The target was a ribosome-associated protein from Bacteroidota, or possibly one domain of it. Its site combined a helical surface with neighbouring loops and strands, setting hydrophobic side chains among acidic ones.

Target sequence: MQTIEFLLEGEYIELLKLLKAVNIAQTGGHAKMIVDDELVVRNGEVETRRRAKLVKGDVLVIDEEIEITIV

Starting nanobody sequence: QVQLVESGGGLVQAGGSLRLSCAASGFTFSERNMGWYRQAPGKQRELVAAINRDGSTDYADFVEGRFTISRGNAKNTVYLQMNSLSVEDTAVYYCATIRSFLKINEPDYWGQGTQVTVSS

Predicted complex (target, then binder):
């Protein structure tokens, strides 16, 4: 499993922006398709809200292949 | 056996339109994510448009609103409407099945391709 640490510079980052920022999604449309296809697990629960606000301490697992920790 | 058969390609003048079709068989079409890709001579195959099983779509930046991907689940067919074509759109266009949008550049089954040639 690939692991990524994302440094949060504000209070939160929206899920679609996070996926683009770490280069998992190439476009906003690509990011939406990843979320809509239920590939994102946030803190052990599937996250389908495209604009979910991710905060420090959140752990995302994408399609069981990539783990992202918001730090 | 998965089969994807593209049609609708051909020669068209710049500014013109074409509609590509991809007839699918050998799998449950309504449950599969689909995409259109293209390859110009000497270039790598690149995503043009993708559509998930629920009808949500994504387009490459170079499409610039000119193309529309759609699907007819009753006909097991995915379509690409291409408008305002330019010489840069000349390529072989491929239909493909997408297993995971995490791996959108690695589709699992490909069609044979249909040639699109745009003349100035």
């Amino acid at each position: 499993m690939q692991t990524i640490e994302f440094l949060l510079e504000g209070e939160y980052i929206e899920l679609l922006k996070l996926l683009k920022a770490v280069n998992i999604a190439q476009t906003g449309g690509h990011a939406k398709m990843i979320v809509d296809d239920e590939l994102v697990v946030r803190n052990g629960e599937v996250e389908t809200r495209r604009r979910a606000k991710l905060v420090k301490g959140d752990v995302l697992v994408i399609d069981e292949e990539i783990e992202i920790t918001i730090v | 056996q998965v089969q994807l058969v593209e049609s609708g390609g051909g020669l068209v003048q710049a500014g013109g339109s074409l509609r590509l079709s991809c007839a699918a068989s050998g799998f449950t079409f309504s449950e599969r994510n689909m995409g259109w890709y293209r390859q110009a001579p000497g270039k790598q195959r690149e995503l043009v448009a993708a559509i998930n099983r629920d009808g949500s779509t994504d387009y490459a930046d170079f499409v610039e609103g000119r193309f529309t991907i759609s699907r007819g689940n009753a006909k097991n067919t995915v379509y690409l409407q291409m408008n305002s074509l330019s010489v840069e759109d000349t390529a072989v266009y491929y239909c493909a099945t997408i297993r995971s949008f995490l791996k959108i550049n690695e589709p699992d089954y490909w069609g044979q391709g249909t040639q699109v040639t745009v003349s100035s």

Residues are numbered sequentially along each chain, not by an antibody scheme. Initially, the binder's CDR2 loop lay against target Thr27, His30, Met33 and Asp37, while CDR3 reached from that helical region to target Asp63 and Glu65. All structures and outcomes were computed, and none was confirmed by experiment. Each variant was compared with the parent sequence, the best design up to that point.

The binder carrying leucine in place of Phe101 outperformed the parent sequence in predicted binding. Leucine kept the backbone hydrogen bond to target His30 and the packing against Met33, Ile34 and Asp37, and also reached Leu39. Its branched shape may have fitted this patch better than a flat ring, although binder Lys103 lost its salt bridge to target Glu65. The edit was kept.

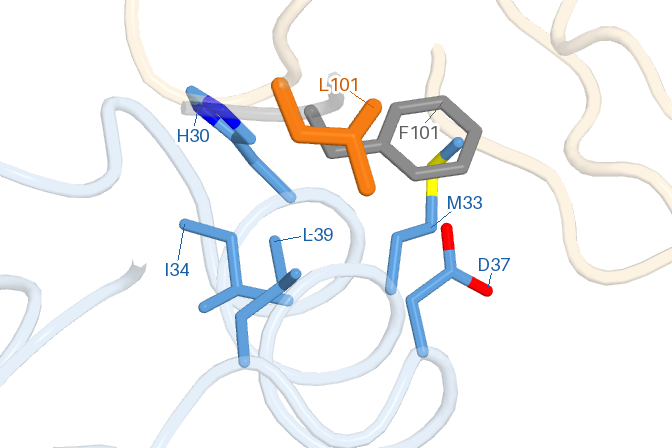
Leucine (orange) in place of Phe101 (gray), with target His30, Met33, Ile34, Asp37 and Leu39 in blue. These views use one predicted model apiece and draw its polar contacts as dashes; a bond that most other predictions lack is treated as absent in the text.

With arginine in place of Lys103 and leucine in place of Ile104, the binder was predicted to bind more strongly. Arginine restored the salt bridge to target Glu65, perhaps through its longer reach, while leucine rested on target His30 as isoleucine had. Both edits were carried forward, their separate shares unknown.

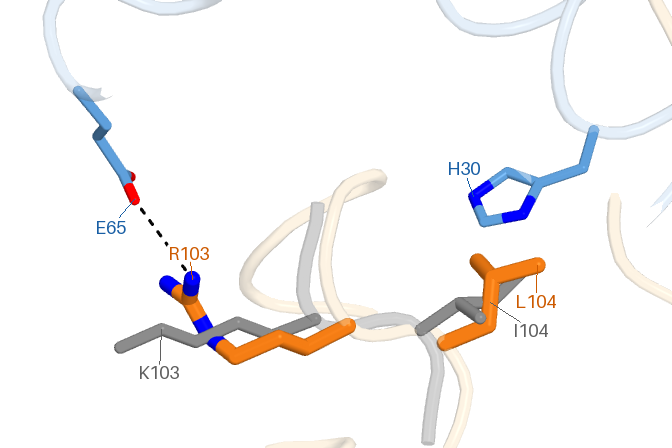
Arginine in place of Lys103 and leucine in place of Ile104, with target His30 and Glu65.

In modelled binding, leucine in place of Asp58 made the variant inferior to the parent sequence. Aspartate had hydrogen-bonded to target Thr27 and touched Gly29 and His30. Leucine, whose side chain cannot form hydrogen bonds, kept only the His30 contact.

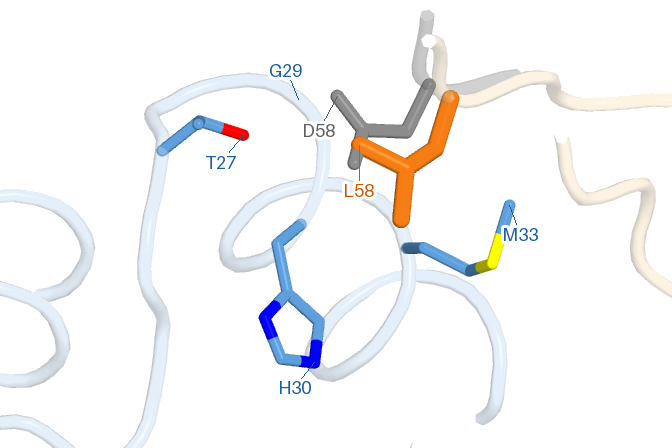
Leucine in place of Asp58, beside target Thr27, Gly29 and His30.

Phenylalanine in place of Ile51, with lysine in place of Leu102, appeared to hurt predicted binding severely, and no reliable complex emerged. Ile51 had only grazed target Met33, whereas Leu102 had lain against target Ile34, Asp63 and Glu65. Lost hydrophobic packing or crowding by the new ring could have been responsible.

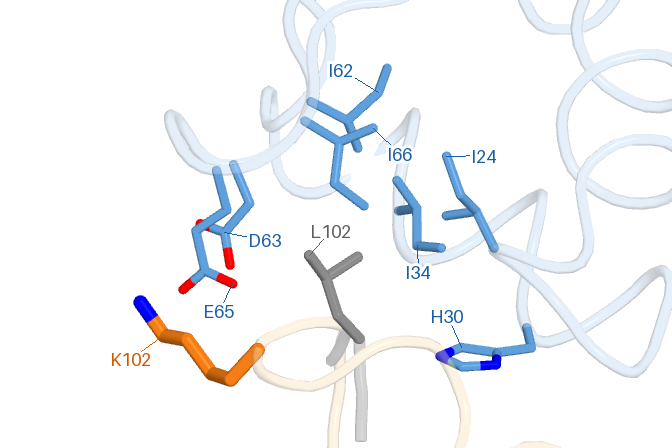
Lysine in place of Leu102, near target Ile34, Asp63 and Glu65.

Given phenylalanine in place of Ala50 and tyrosine in place of Ser56, the binder was expected to hold the target far more weakly. Both small residues had sat against target Met33, and the serine had hydrogen-bonded to target Asp36. The rings may have lacked room, though the variant could not be placed with confidence.

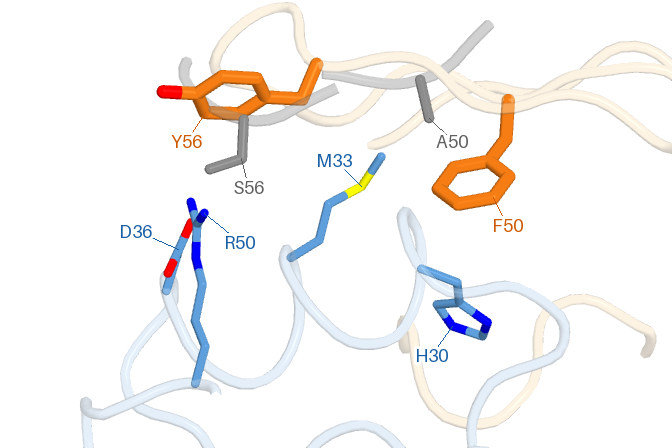
Phenylalanine in place of Ala50 and tyrosine in place of Ser56, near target Met33 and Asp36.

Judged against the parent sequence, tyrosine in place of Asn52 and serine in place of Arg53 greatly diminished predicted binding. The old side chains had supplied a hydrogen bond to the backbone of target Met33 and a salt bridge to target Asp37. Removing them may explain why no dependable arrangement was found.

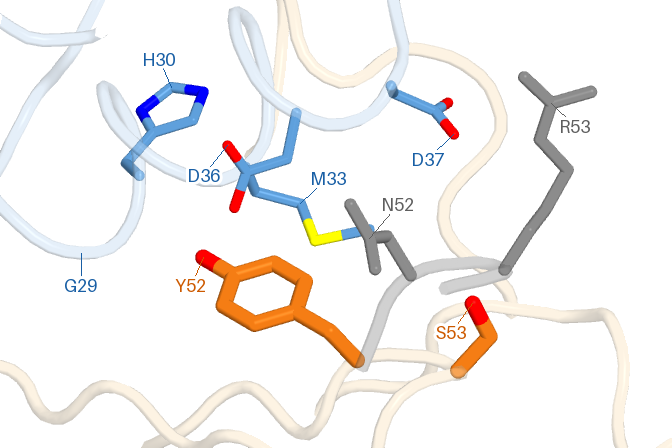
Tyrosine in place of Asn52 and serine in place of Arg53, near target Met33 and Asp37.

The variant bearing tyrosine in place of Asp58 fell far below the parent sequence in computed binding, and its position on the target was uncertain. Like the leucine result, this suggested that the spot beside target Thr27 and Gly29 preferred a short hydrogen-bond acceptor.

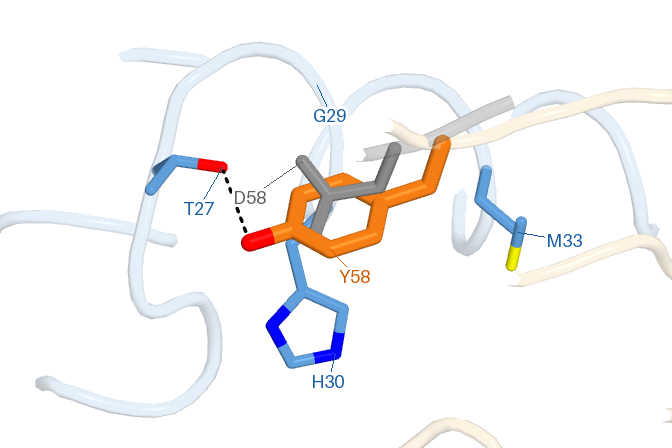
Tyrosine in place of Asp58, beside target Thr27, Gly29 and His30.

With valine in place of Leu101, predicted binding was about as strong as before. The shorter side chain no longer reached target Leu39, but the residue retained its backbone hydrogen bond to target His30 and its other packing. A hydrogen bond from binder Ser100 to target Asp63 may have compensated. Leucine stayed.

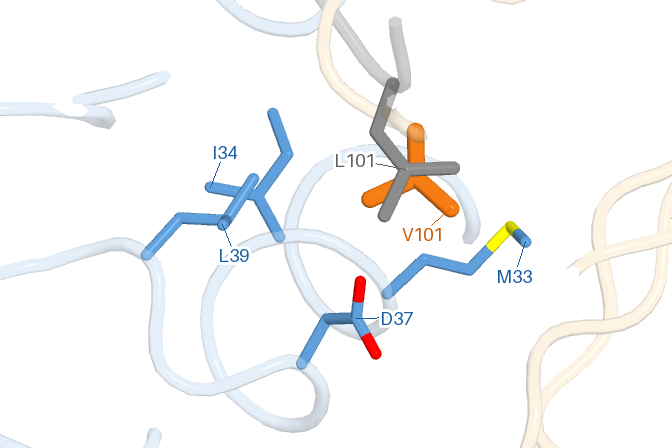
Valine in place of Leu101, with target Met33, Ile34, Asp37 and Leu39.

In terms of predicted binding, glutamine in place of Leu104 left the binder behind the parent sequence. Leucine had leaned on target His30, and a polar amide probably covered that ring less well, although the new contacts were too uncertain to read.

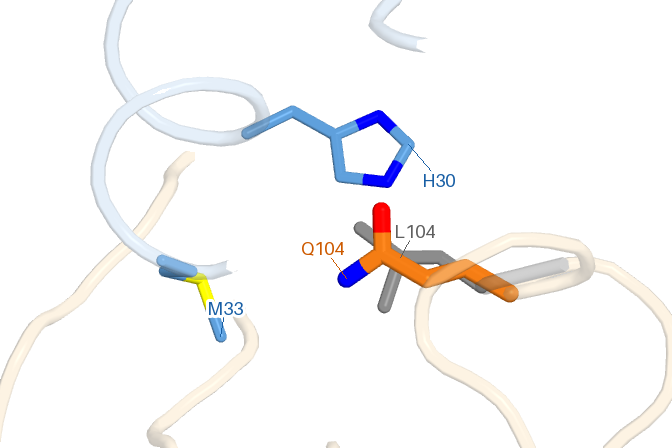
Glutamine in place of Leu104, near target His30 and Met33.

Methionine in place of Ser56, together with glutamine in place of Asp58, seemed to harm modelled binding. Longer side chains replaced the hydrogen-bond partners of target Asp36 and Thr27, possibly spoiling the spacing. The resulting geometry was unreliable, and neither edit could be blamed alone.

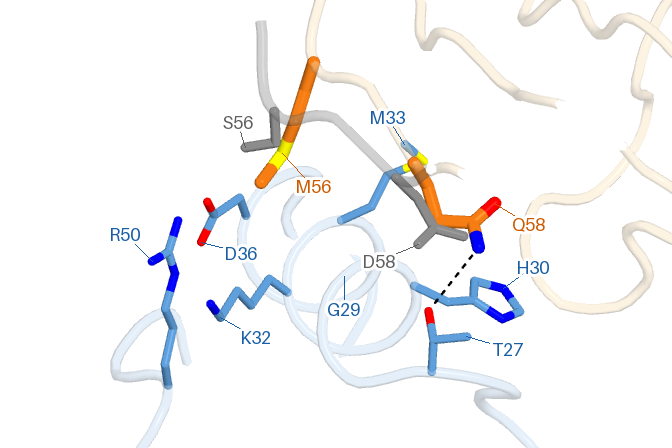
Methionine in place of Ser56 and glutamine in place of Asp58, near target Thr27, Met33 and Asp36.

Were histidine adopted in place of Asn52 and phenylalanine in place of Arg53, the prediction was a weaker hold on the target. Histidine made new contacts, including hydrogen bonds to target Asp37, but phenylalanine merely brushed that residue. The loss of arginine's salt bridge plausibly outweighed the gains.

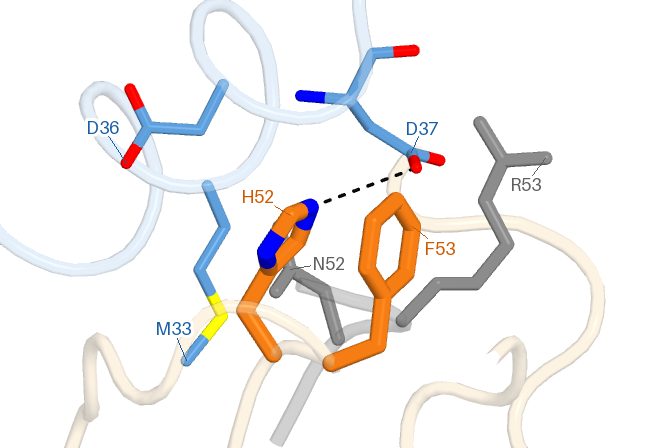
Histidine in place of Asn52 and phenylalanine in place of Arg53, with target Met33, Asp36 and Asp37.

Relative to the parent sequence, tyrosine in place of Asp54 conferred improved predicted binding. Aspartate had scarcely reached target Asp36, whereas tyrosine lay against both Asp36 and Asp37. Added packing and the removal of a negative charge near an acidic surface probably both helped. The edit was kept.

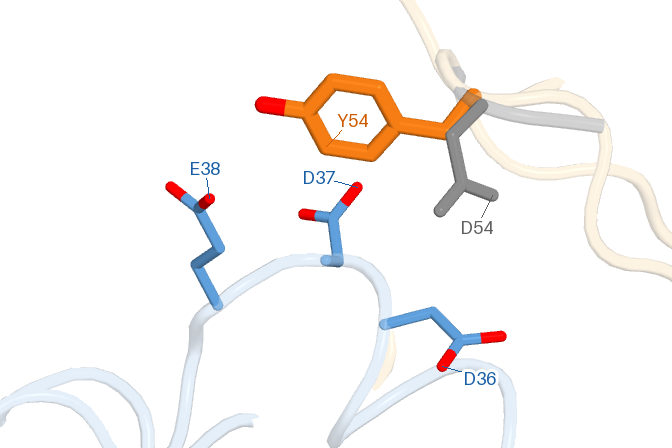
Tyrosine in place of Asp54, beside target Asp36, Asp37 and Glu38.

The binder carrying arginine in place of Leu102 badly underperformed the parent sequence in predicted binding and yielded no trustworthy complex. Leucine had nestled against target Ile34, Ile62, Asp63 and Glu65. Despite the nearby acids, this position apparently needed a hydrophobic side chain, consistent with the earlier variant containing Lys102.

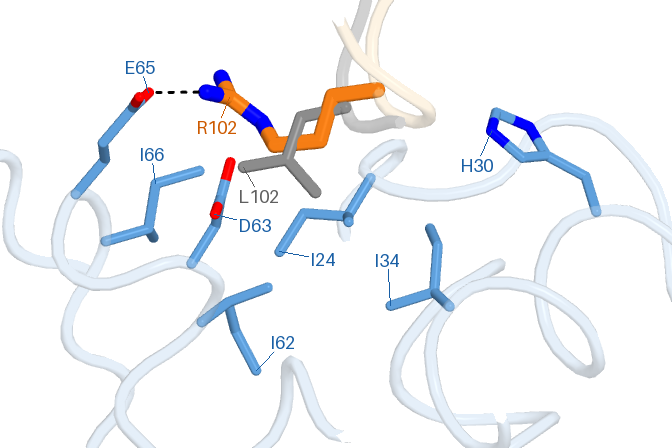
Arginine in place of Leu102, among target Ile34, Ile62, Asp63 and Glu65.

With lysine in place of Ile51, the binder was computed to bind more weakly. Both residues only skimmed target Met33, so direct contacts did not explain the result. Binder Asp58 lost a hydrogen bond to the backbone of target His30, hinting at an indirect effect on the loop.

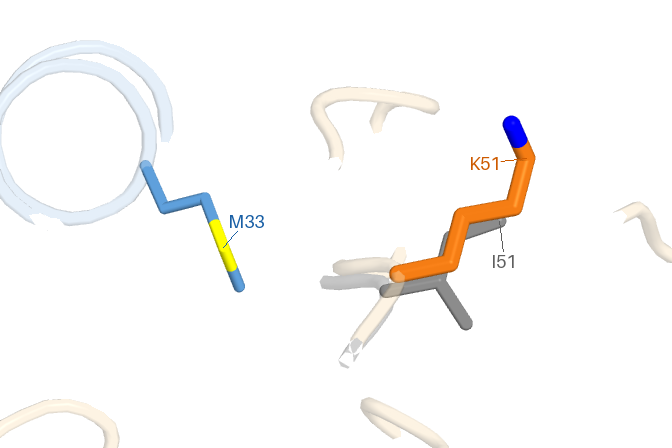
Lysine in place of Ile51, near target Met33.

In modelled binding, valine in place of Leu101, now tried alongside binder Tyr54, made the variant far inferior to the parent sequence. Valine again lost target Leu39 and kept the backbone bond to target His30. The contact changes resembled those of the earlier, neutral attempt and did not explain the large drop, a caution against assuming that an edit behaves alike in different backgrounds.

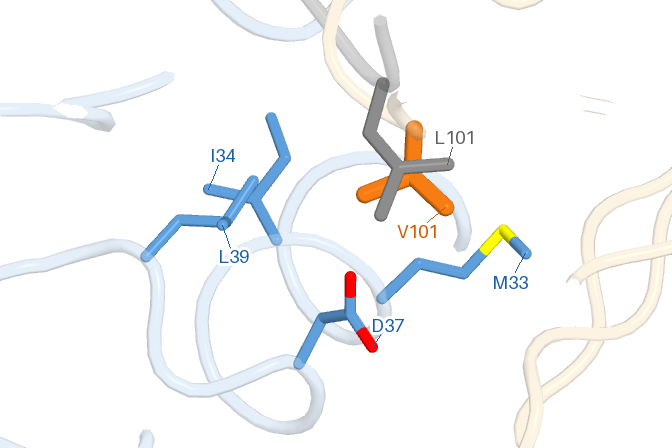
Valine in place of Leu101, beside target Met33, Ile34, Asp37 and Leu39.

Aspartate in place of Asn52, combined with lysine in place of Arg103, appeared to impair predicted binding. Aspartate gave up asparagine's hydrogen bonds and brought a like charge close to target Asp37, whose salt bridge with binder Arg53 disappeared. Lysine did not maintain the bridge to target Glu65, so either edit could have contributed.

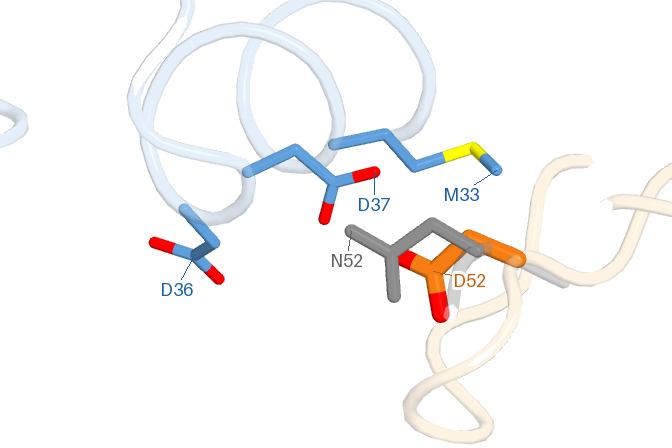
Aspartate in place of Asn52, with target Met33, Asp36 and Asp37.

Given asparagine in place of Arg53 and alanine in place of Tyr54, the binder was expected to grip the target less tightly. Asparagine offered target Asp37 a hydrogen bond instead of a salt bridge, and alanine made no lasting contact where tyrosine had covered target Asp36 and Asp37.

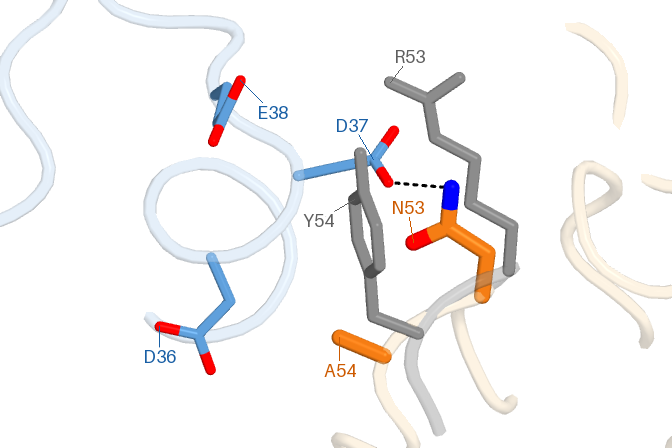
Asparagine in place of Arg53 and alanine in place of Tyr54, near target Asp36, Asp37 and Glu38.

Judged against the parent sequence, alanine in place of Asn33 and arginine in place of Tyr54 improved predicted binding. In CDR1, alanine gave up only a marginal contact with target Asp37. Arginine exchanged tyrosine's packing for a salt bridge to target Glu38 and a hydrogen bond to the backbone of target Asp36, while binder Arg53 gained one to the backbone of target Asp37. Charge complementarity was a plausible cause, though neither edit was tested alone. Both were kept.

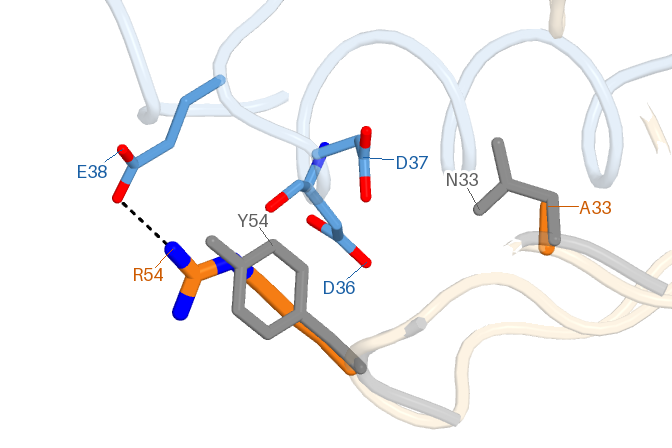
Alanine in place of Asn33 and arginine in place of Tyr54, with target Asp36, Asp37 and Glu38.

That variant was the best overall, with a confidently modelled interface and far better predicted binding than the start. It carried Ala33, Arg54, Leu101, Arg103 and Leu104 as its edits.

Final nanobody sequence: QVQLVESGGGLVQAGGSLRLSCAASGFTFSERAMGWYRQAPGKQRELVAAINRRGSTDYADFVEGRFTISRGNAKNTVYLQMNSLSVEDTAVYYCATIRSLLRLNEPDYWGQGTQVTVSS

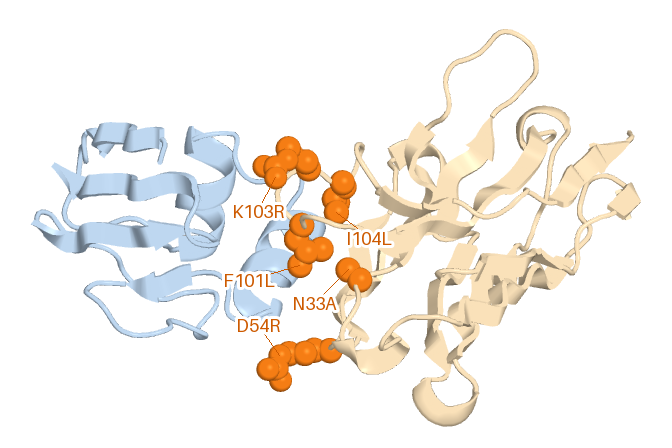
The final complex, with the target pale blue, the binder pale orange and side chains that differ from the start as orange spheres.

The predictions favored positive charges facing the target's acids: binder Arg53, Arg54 and Arg103 opposite target Asp37, Glu38 and Glu65, respectively. They also favored leucines in CDR3, at position 101 against target Met33 and Leu39, at 102 against target Ile34 and Ile62, and at 104 against target His30. Along the helix, compact binder residues were preferred, with Ala50 for packing and Asn52, Ser56 and Asp58 for hydrogen bonds.

The same predictions argued against a positive charge at binder position 51 or 102, an acid at 52 or 54, a shorter side chain at 101, a polar one at 104 and extra bulk at 50, 56 or 58. The evidence for positions 50, 52, 53, 56 and 103 came only from paired edits and was correspondingly less certain.